# Side-chain changes in a minibinder against a Burkholderiaceae universal stress protein

The target was a universal stress protein from Burkholderiaceae, possibly a single domain of it.

Target sequence: MSYKTLLVHLDDSERCQARVELALNLAGRWNAHLIGLYVVCQDLLEPLFRPGEPLELTAYERLCDARRKQAEARLLAAAERAGRRVEWRAPARP

Starting binder sequence: SDFKKLFEEYYIFPLDGMSYEEFKNFYGAGSPKKKKKAKKIYNLLKQIAKTEDDSELYILFSKVIKVLKN

In silico complex, binder last:
């Protein structure tokens, strides 16, 4: 049995790197296309919200953008080490 | 068992190439509650596999995570 497309959830956790490496190994073994899907980790950003004080959305957006870029770089570096192509997806919250 | 870890601990999901019977056998075995979760997740993954819109992808995947954490 082989799966043609796998999706791995990416976040900012320390366990994410191990998750990516397992996903790449499975994609290689199954000759499957791998999609890395990054969804912003709100847990890391929640301390920036203060009750009664509005959060500046631009600062929040910059932090989310920085985290997204870091996650993409880690995925692409792991894929390069594994000698495989990956598809990066980072949908914005609607 | 190893496939269950892929879904619940590693969040690695097959988008195609797996029939519902295969998915149910790997994820939904054991109880009626697990069968319901497996059916919901499988249907969501099929929709994700067809989705080209990023906003819809965000919504659908958020639902997958909610079902897994329920």
């Amino acid at each position: 049995m082989s799966y043609k497309t796998l999706l791995v959830h990416l976040d900012d956790s320390e366990r994410c790197q191990a998750r990516v490496e397992l996903a790449l190994n499975l994609a290689g073994r199954w000759n499957a296309h791998l999609i890395g899907l990054y969804v912003v980790c709100q847990d890391l950003l929640e301390p920036l919200f203060r009750p009664g004080e509005p959060l500046e959305l631009t600062a929040y957006e910059r932090l989310c953008d920085a985290r997204r870029k870091q996650a993409e770089a880690r995925l692409l570096a792991a894929a390069e080490r594994a000698g495989r192509r990956v598809e990066w997806r980072a949908p914005a919250r609607p | 068992s190893d496939f269950k870890k892929l879904f619940e601990e590693y969040y690695i999901f097959p988008l195609d190439g797996m029939s519902y019977e295969e998915f149910k056998n790997f994820y939904g075995a054991g109880s009626p509650k697990k069968k319901k979760k497996a059916k919901k997740i499988y249907n969501l993954l099929k929709q994700i596999a067809k989705t080209e819109d990023d906003s819809e992808l965000y919504i659908l995947f958020s639902k997958v995570i909610k079902v897994l954490k329920n």

All structures and outcomes described here were computed, and none was measured in an experiment.

## Y58R

In the starting design, which served as the first reference, binder Y58 in helix 4 lay against target V39 and the loop from P91 to P94. Changing it to arginine was predicted to weaken binding. R58 reached only target P94, and binder I59 lost its contact there. A flexible, charged chain probably covered this proline-rich surface less well than a flat ring.

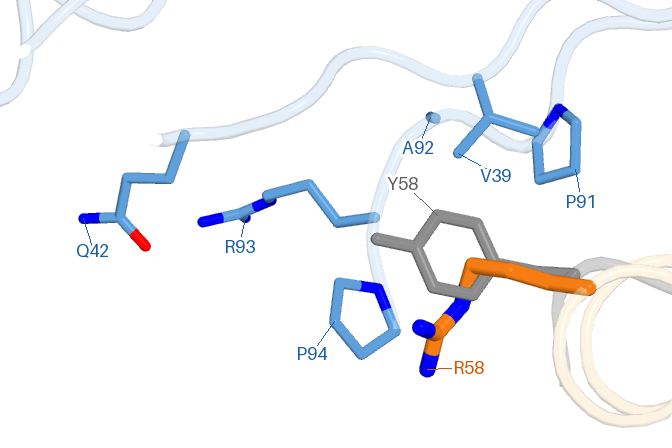
Y58R beside target V39 and P91 to P94, with the old side chain in gray, the new one in orange and target residues in blue. The close-ups each come from a single predicted structure, whose polar contacts are dashed; only those that persist from model to model count as bonds in the text.

## F3L+F13L+P32K+L44I

Binder F3 touched target Y3, F13 formed a backbone hydrogen bond with target L7, and P32 and L44 in helix 3 had no lasting target contact. The candidate F3L+F13L+P32K+L44I underperformed the reference in silico. L13 kept the backbone bond, but L3 no longer reached the target. Losing that aromatic pairing may have mattered, although no change was tested separately.

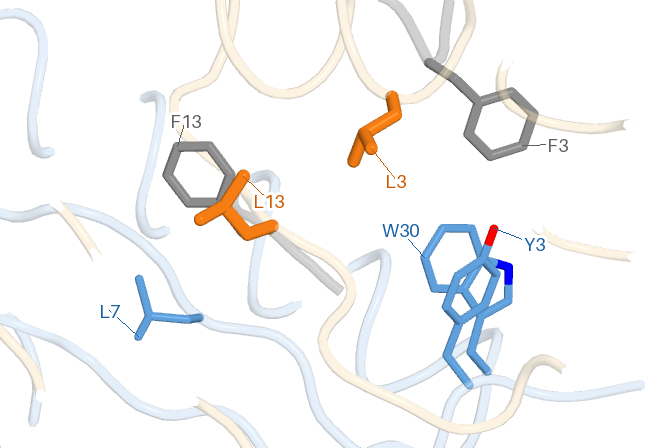
F13L and F3L with target Y3, L7 and W30.

## Y11L

Binder Y11, in the loop before the strand, hydrogen-bonded backbone to backbone with target H9 and also rested against it. With Y11L, predicted binding was essentially unchanged, and the reference was retained. Leucine preserved both interactions, which suggested that the phenol ring was dispensable.

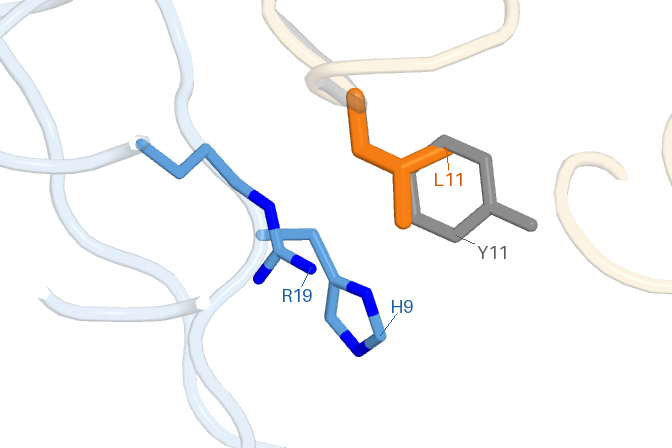
Y11L near target H9 and R19.

## I12F

I12F enlarged a binder strand residue that sat among target V8, L22, A23 and L26. The change was predicted to impair binding. The ring gained target L6 but lost L22, and binder P14 parted from target Y3. This hydrophobic site between strand and helix may have been too tight to accept phenylalanine without disturbing its neighbors.

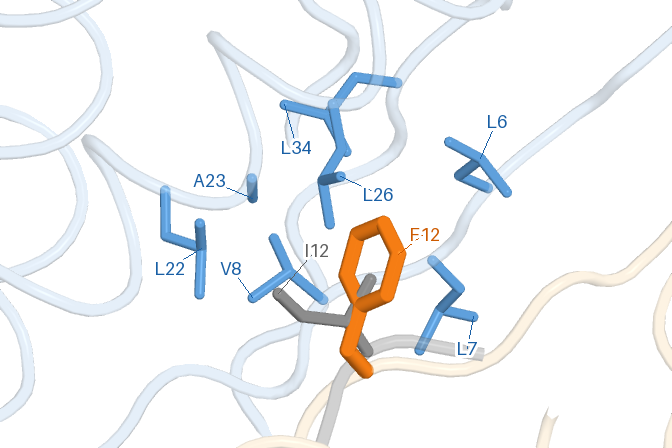
I12F among target L6, V8, L22, A23 and L26.

## Y10R+P14Q+Y58R+F61L

This candidate altered binder Y10, which touched target R19 and L22; P14, which met target Y3; Y58, which covered the target's terminal loop; and F61, which lay on target L7, H9 and L37. Predicted binding was greatly reduced, and the binder could not be placed reliably, so its new contacts were unknown. Y58R had been unfavorable alone, and removing further ring-shaped side chains plausibly compounded the loss.

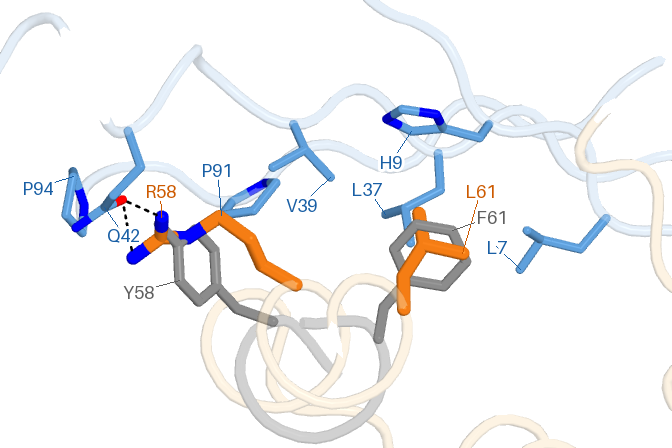
Y58R and F61L with target L7, H9, L37, V39, P91 and P94.

## F61K

F61K put lysine in place of the helix 4 ring that covered target L7, H9 and L37. It was predicted to diminish binding. K61 hydrogen-bonded to target H9 and still touched L37 but lost L7, while binder L57 and Y58 gave up part of their hold on the terminal loop. The new polar bond apparently did not repay the lost nonpolar packing.

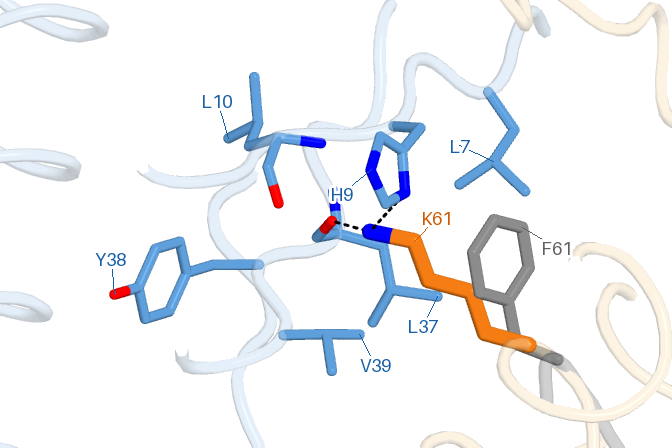
F61K facing target L7, H9 and L37.

## Y10L+P14S+L15F+L57F

In the reference, binder Y10 touched target R19 and L22, P14 met target Y3, L15 lay along target T5 and L7, and L57 contacted target L37, R89 and P91. Changing them together to leucine, serine, phenylalanine and phenylalanine was predicted to weaken binding severely. No dependable arrangement of the complex emerged, so contacts could not show which change was responsible.

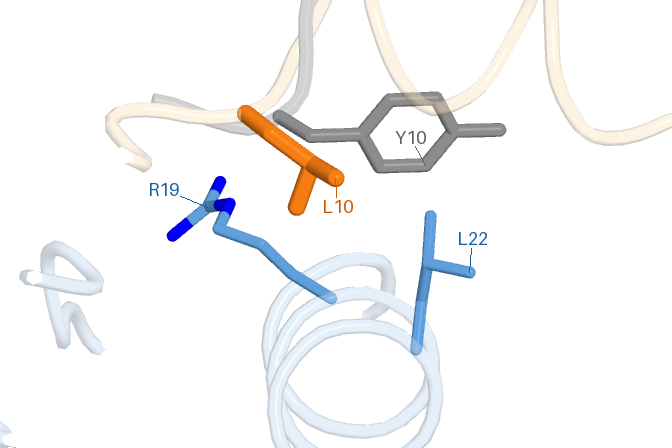
Y10L next to target R19 and L22.

## L6F+F13E+M18F+E52D

Binder L6 touched target L26, F13 paired with the backbone of target L7, M18 met target Y3, and E52 only grazed target R89. With L6F+F13E+M18F+E52D, predicted binding was reduced. The binder shifted: F6 moved to target H9 and F18 to target K4, L6 and W30, while binder Y10 and P14 lost their partners. E13 kept the backbone bond. The larger rings may have encouraged a less favorable placement, but their effect was not isolated.

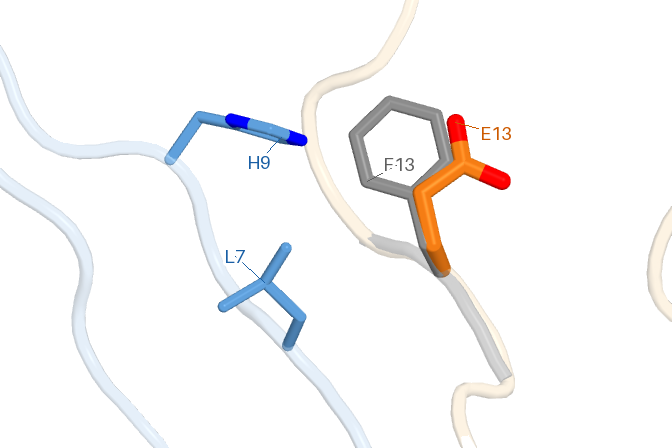
F13E alongside target L7 and H9.

## Y10F+D16L+Y58F+F61H

These changes involved binder D16, which hydrogen-bonded to the backbone of target K4 and T5, and the rings of Y10, Y58 and F61, which lay on the target's helix, terminal loop and sheet, respectively. The candidate underperformed in silico. F10 still touched target L22, L16 bonded to target T5 but left K4, F58 retained only target V39 and P91, and H61 bonded to target H9 but lost L7. Thinner packing by helix 4, as with F61K, was one possible cause.

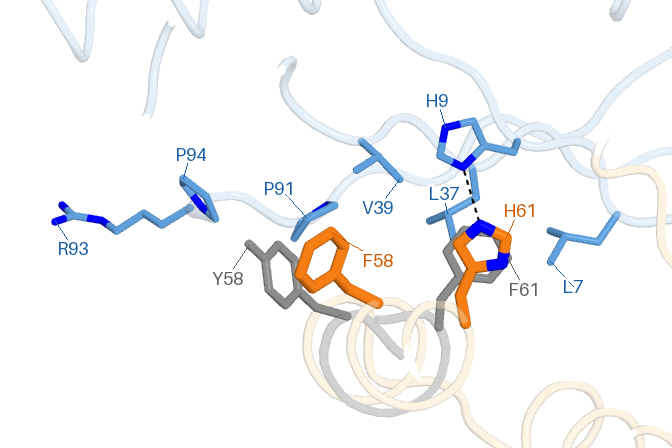
Y58F and F61H with target L7, H9, L37, V39, P91 and P94.

## Y58I

Y58I placed a branched aliphatic residue where binder tyrosine had spanned target V39 and P91 to P94. This was predicted to impair binding. I58 touched only target P91, and binder L57 and I59 lost their loop contacts. Hydrophobicity alone seemed insufficient here, and the reach of tyrosine probably mattered.

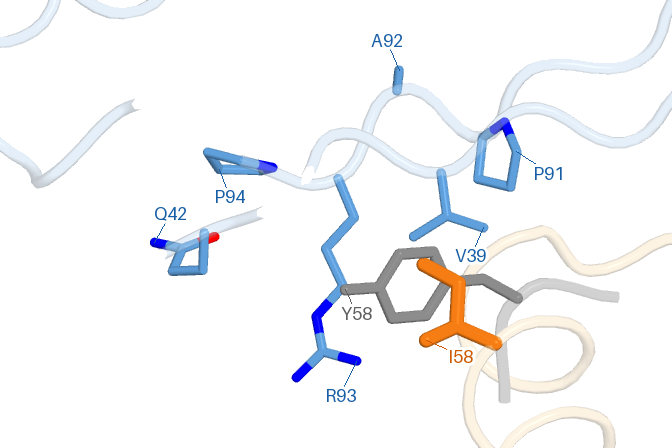
Y58I beside target V39 and P91 to P94.

## L15S

Binder L15 paired with the backbone of target T5 and laid its side chain over T5 and L7. L15S was predicted to diminish binding. Serine kept the pairing, added a hydrogen bond to the target T5 backbone and still touched L7, but no longer packed against T5. Binder F61 also lost target L7. A small polar residue probably covered this part of the sheet too sparsely.

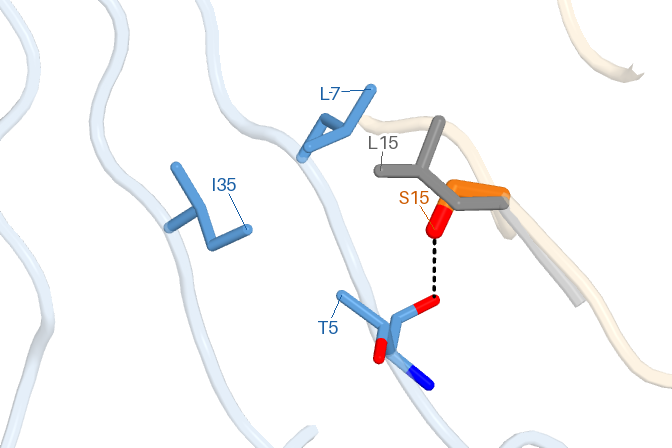
L15S near target T5, L7 and I35.

## E9G

Binder E9, in helix 1, made only glancing contact with target R15 and R19. E9G left predicted binding about the same and was not carried forward. Glycine had no persistent target contact, so the glutamate's attraction to these arginines had probably contributed little.

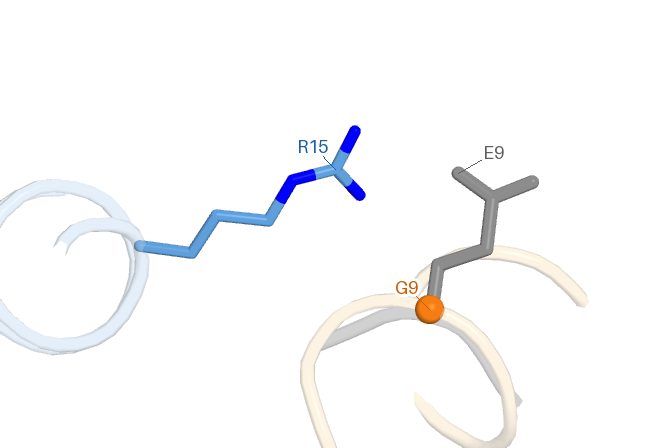
E9G with target R15.

## E9N+Y10N+Y11L+S62M

Binder E9 skimmed target R15 and R19, Y10 lay on target R19 and L22, Y11 paired with target H9, and S62 had no stable partner. Together, E9N+Y10N+Y11L+S62M was predicted to improve binding, and this candidate became the reference.

Neither asparagine held a steady contact. L11 kept its backbone bond and now leaned on target R19, while M62 brushed target V39 and Q42. Binder D16 gained backbone pairing with target T5, and F61 reached target V39. Because Y11L alone had been neutral, the gain probably arose from the other changes or from their combination, perhaps through better seating of the strand and helix 4.

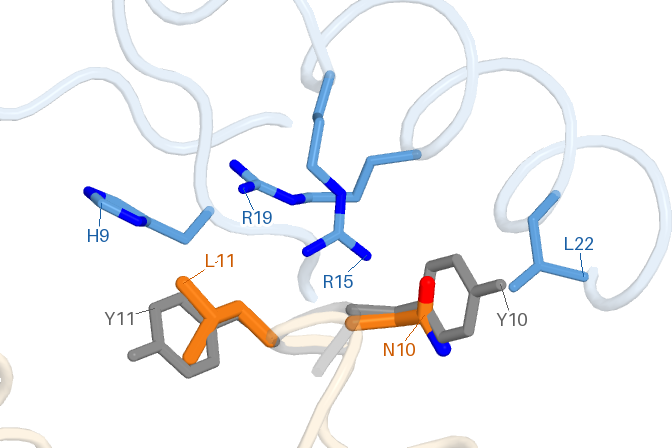
Y11L and Y10N with target H9, R15, R19 and L22.

## D16E+F26L+L57N+I59V

In the new reference, binder D16 paired with target K4 and T5, F26 grazed target Y3, L57 sat against target L37, R89 and P91, and I59 touched target P94. D16E+F26L+L57N+I59V underperformed by a wide margin in silico. E16 preserved the pairing and L26 remained marginal, but N57 scarcely reached target R89, V59 lost contact, and the salt bridge from binder D54 to target R89 disappeared. A polar residue in the largely nonpolar site of L57 was a likely, though unproven, cause.

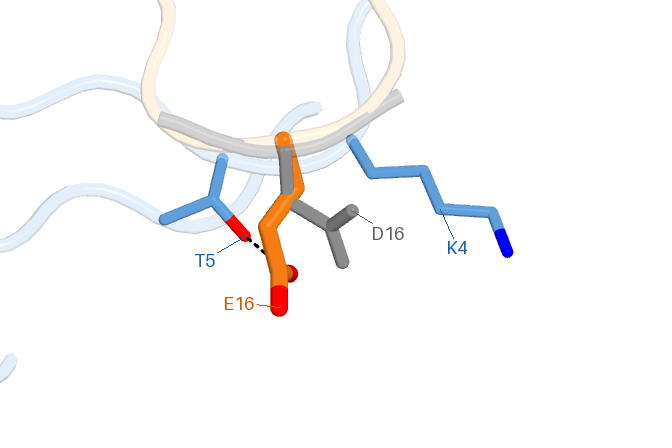
D16E alongside target K4 and T5.

## D2E

Binder D2, near the start of helix 1, had no sustained contact with the target. D2E was predicted to boost binding and was added to the reference. E2 made no steady contact either, so the contacts did not explain the gain. The greater helix propensity of glutamate was one possibility.

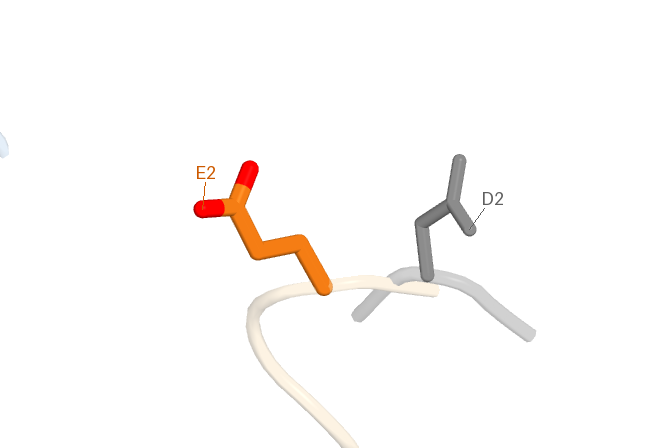
D2E, with no target residue near enough to be drawn.

## L15I

L15I exchanged the binder leucine over target T5 and L7 for its isomer. Predicted binding was reduced. I15 kept the same partners and backbone bond, and only the contact between binder M18 and target M1 was lost. Branching closer to the backbone may have subtly altered the fit, although the contacts offered little evidence.

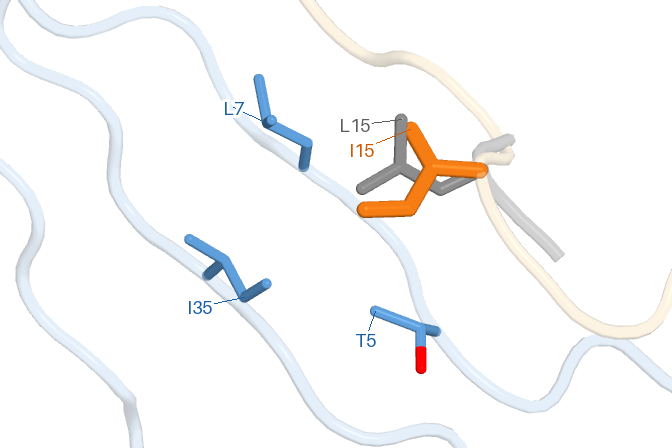
L15I near target T5, L7 and I35.

## F3W

Binder F3 now lay against both Y3 and W30 of the target. F3W was predicted to weaken binding sharply. The indole settled on target L6 and L26 instead, while binder P14 lost target Y3, D16 its backbone bond to target K4, and M18 target M1. The larger ring apparently did not fit the original site and loosened the contacts around the target's amino terminus.

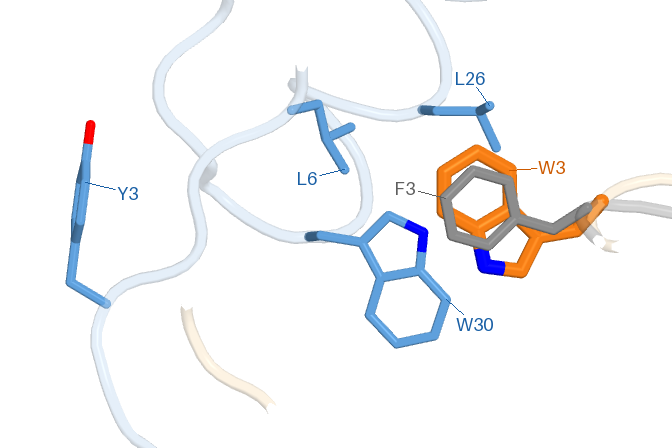
F3W among target Y3, L6, L26 and W30.

## L6I

Binder L6, in helix 1, rested on target L22 in this reference. With L6I, the candidate greatly underperformed in silico. I6 still touched target L22 and some contacts appeared elsewhere, but binder N10 lost a backbone hydrogen bond to target H9, F13 its packing against target L7, and P14 its contact with target Y3. A β-branched residue, less suited to a helix, may have shifted the adjoining loop and strand.

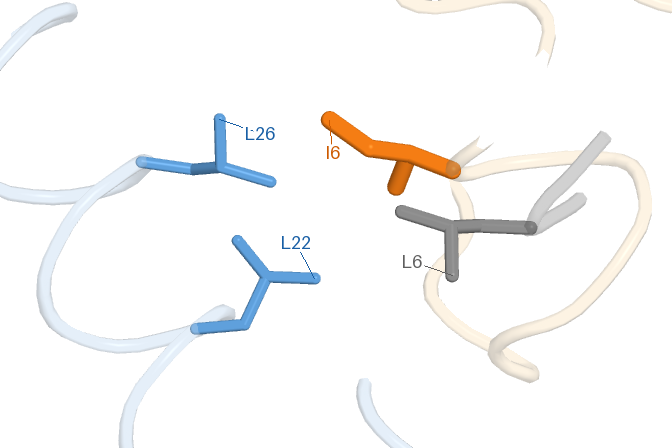
L6I next to target L22 and L26.

## F13Y+I48V+L57F+I59S

Binder F13 bonded to and lay against target L7, which I48 barely reached; L57 touched target L37, R89 and P91; and I59 met target P94. F13Y+I48V+L57F+I59S was predicted to impair binding. Y13 kept its contacts, V48 and S59 had none that lasted, and F57 gained target L7 and I35 at the expense of P91. Binder D54 and Y58 also lost loop contacts, which suggested that extra coverage of the sheet did not offset a looser hold on the loop.

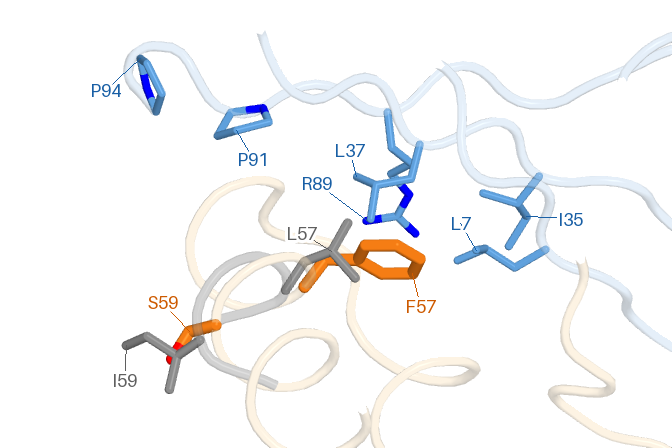
L57F and I59S with target L7, I35, L37, R89, P91 and P94.

## D2E+E9N+Y10N+Y11L+S62M

The best design overall carried D2E+E9N+Y10N+Y11L+S62M. It far outperformed the starting design in silico, and its interface was predicted with confidence.

Final binder sequence: SEFKKLFENNLIFPLDGMSYEEFKNFYGAGSPKKKKKAKKIYNLLKQIAKTEDDSELYILFMKVIKVLKN

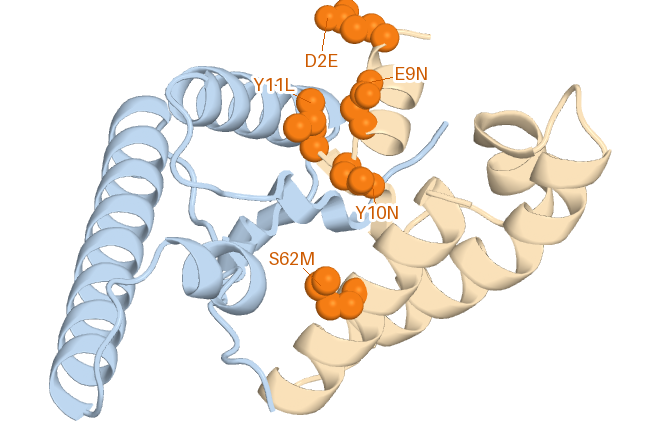
The final complex, with the target in pale blue, the binder in pale orange and side chains that differ from the start as orange spheres.

The predictions favored a binder whose residues 11 to 16 paired, backbone to backbone, with the target strand from K4 to H9. Around that pairing they preferred closely fitted nonpolar side chains: isoleucine at binder position 12 against target L22 and A23, leucine at 15 over target T5 and L7, leucine at 6 on target L22, and phenylalanine at 3 against target Y3 and W30.

On helix 4, they favored tyrosine at 58 across target V39 and P91 to P94, leucine at 57 against target L37, R89 and P91, and phenylalanine at 61 over target H9 and L37, with binder D54 forming a salt bridge to target R89. Binder positions 2, 9 to 11 and 62 offered room for change, and the predicted gains came from among them. The predictions argued against polar or shorter replacements at 15, 58 and 61, and probably at 57, as well as larger rings at 3 and 12 and even isoleucine in place of leucine at 6 and 15.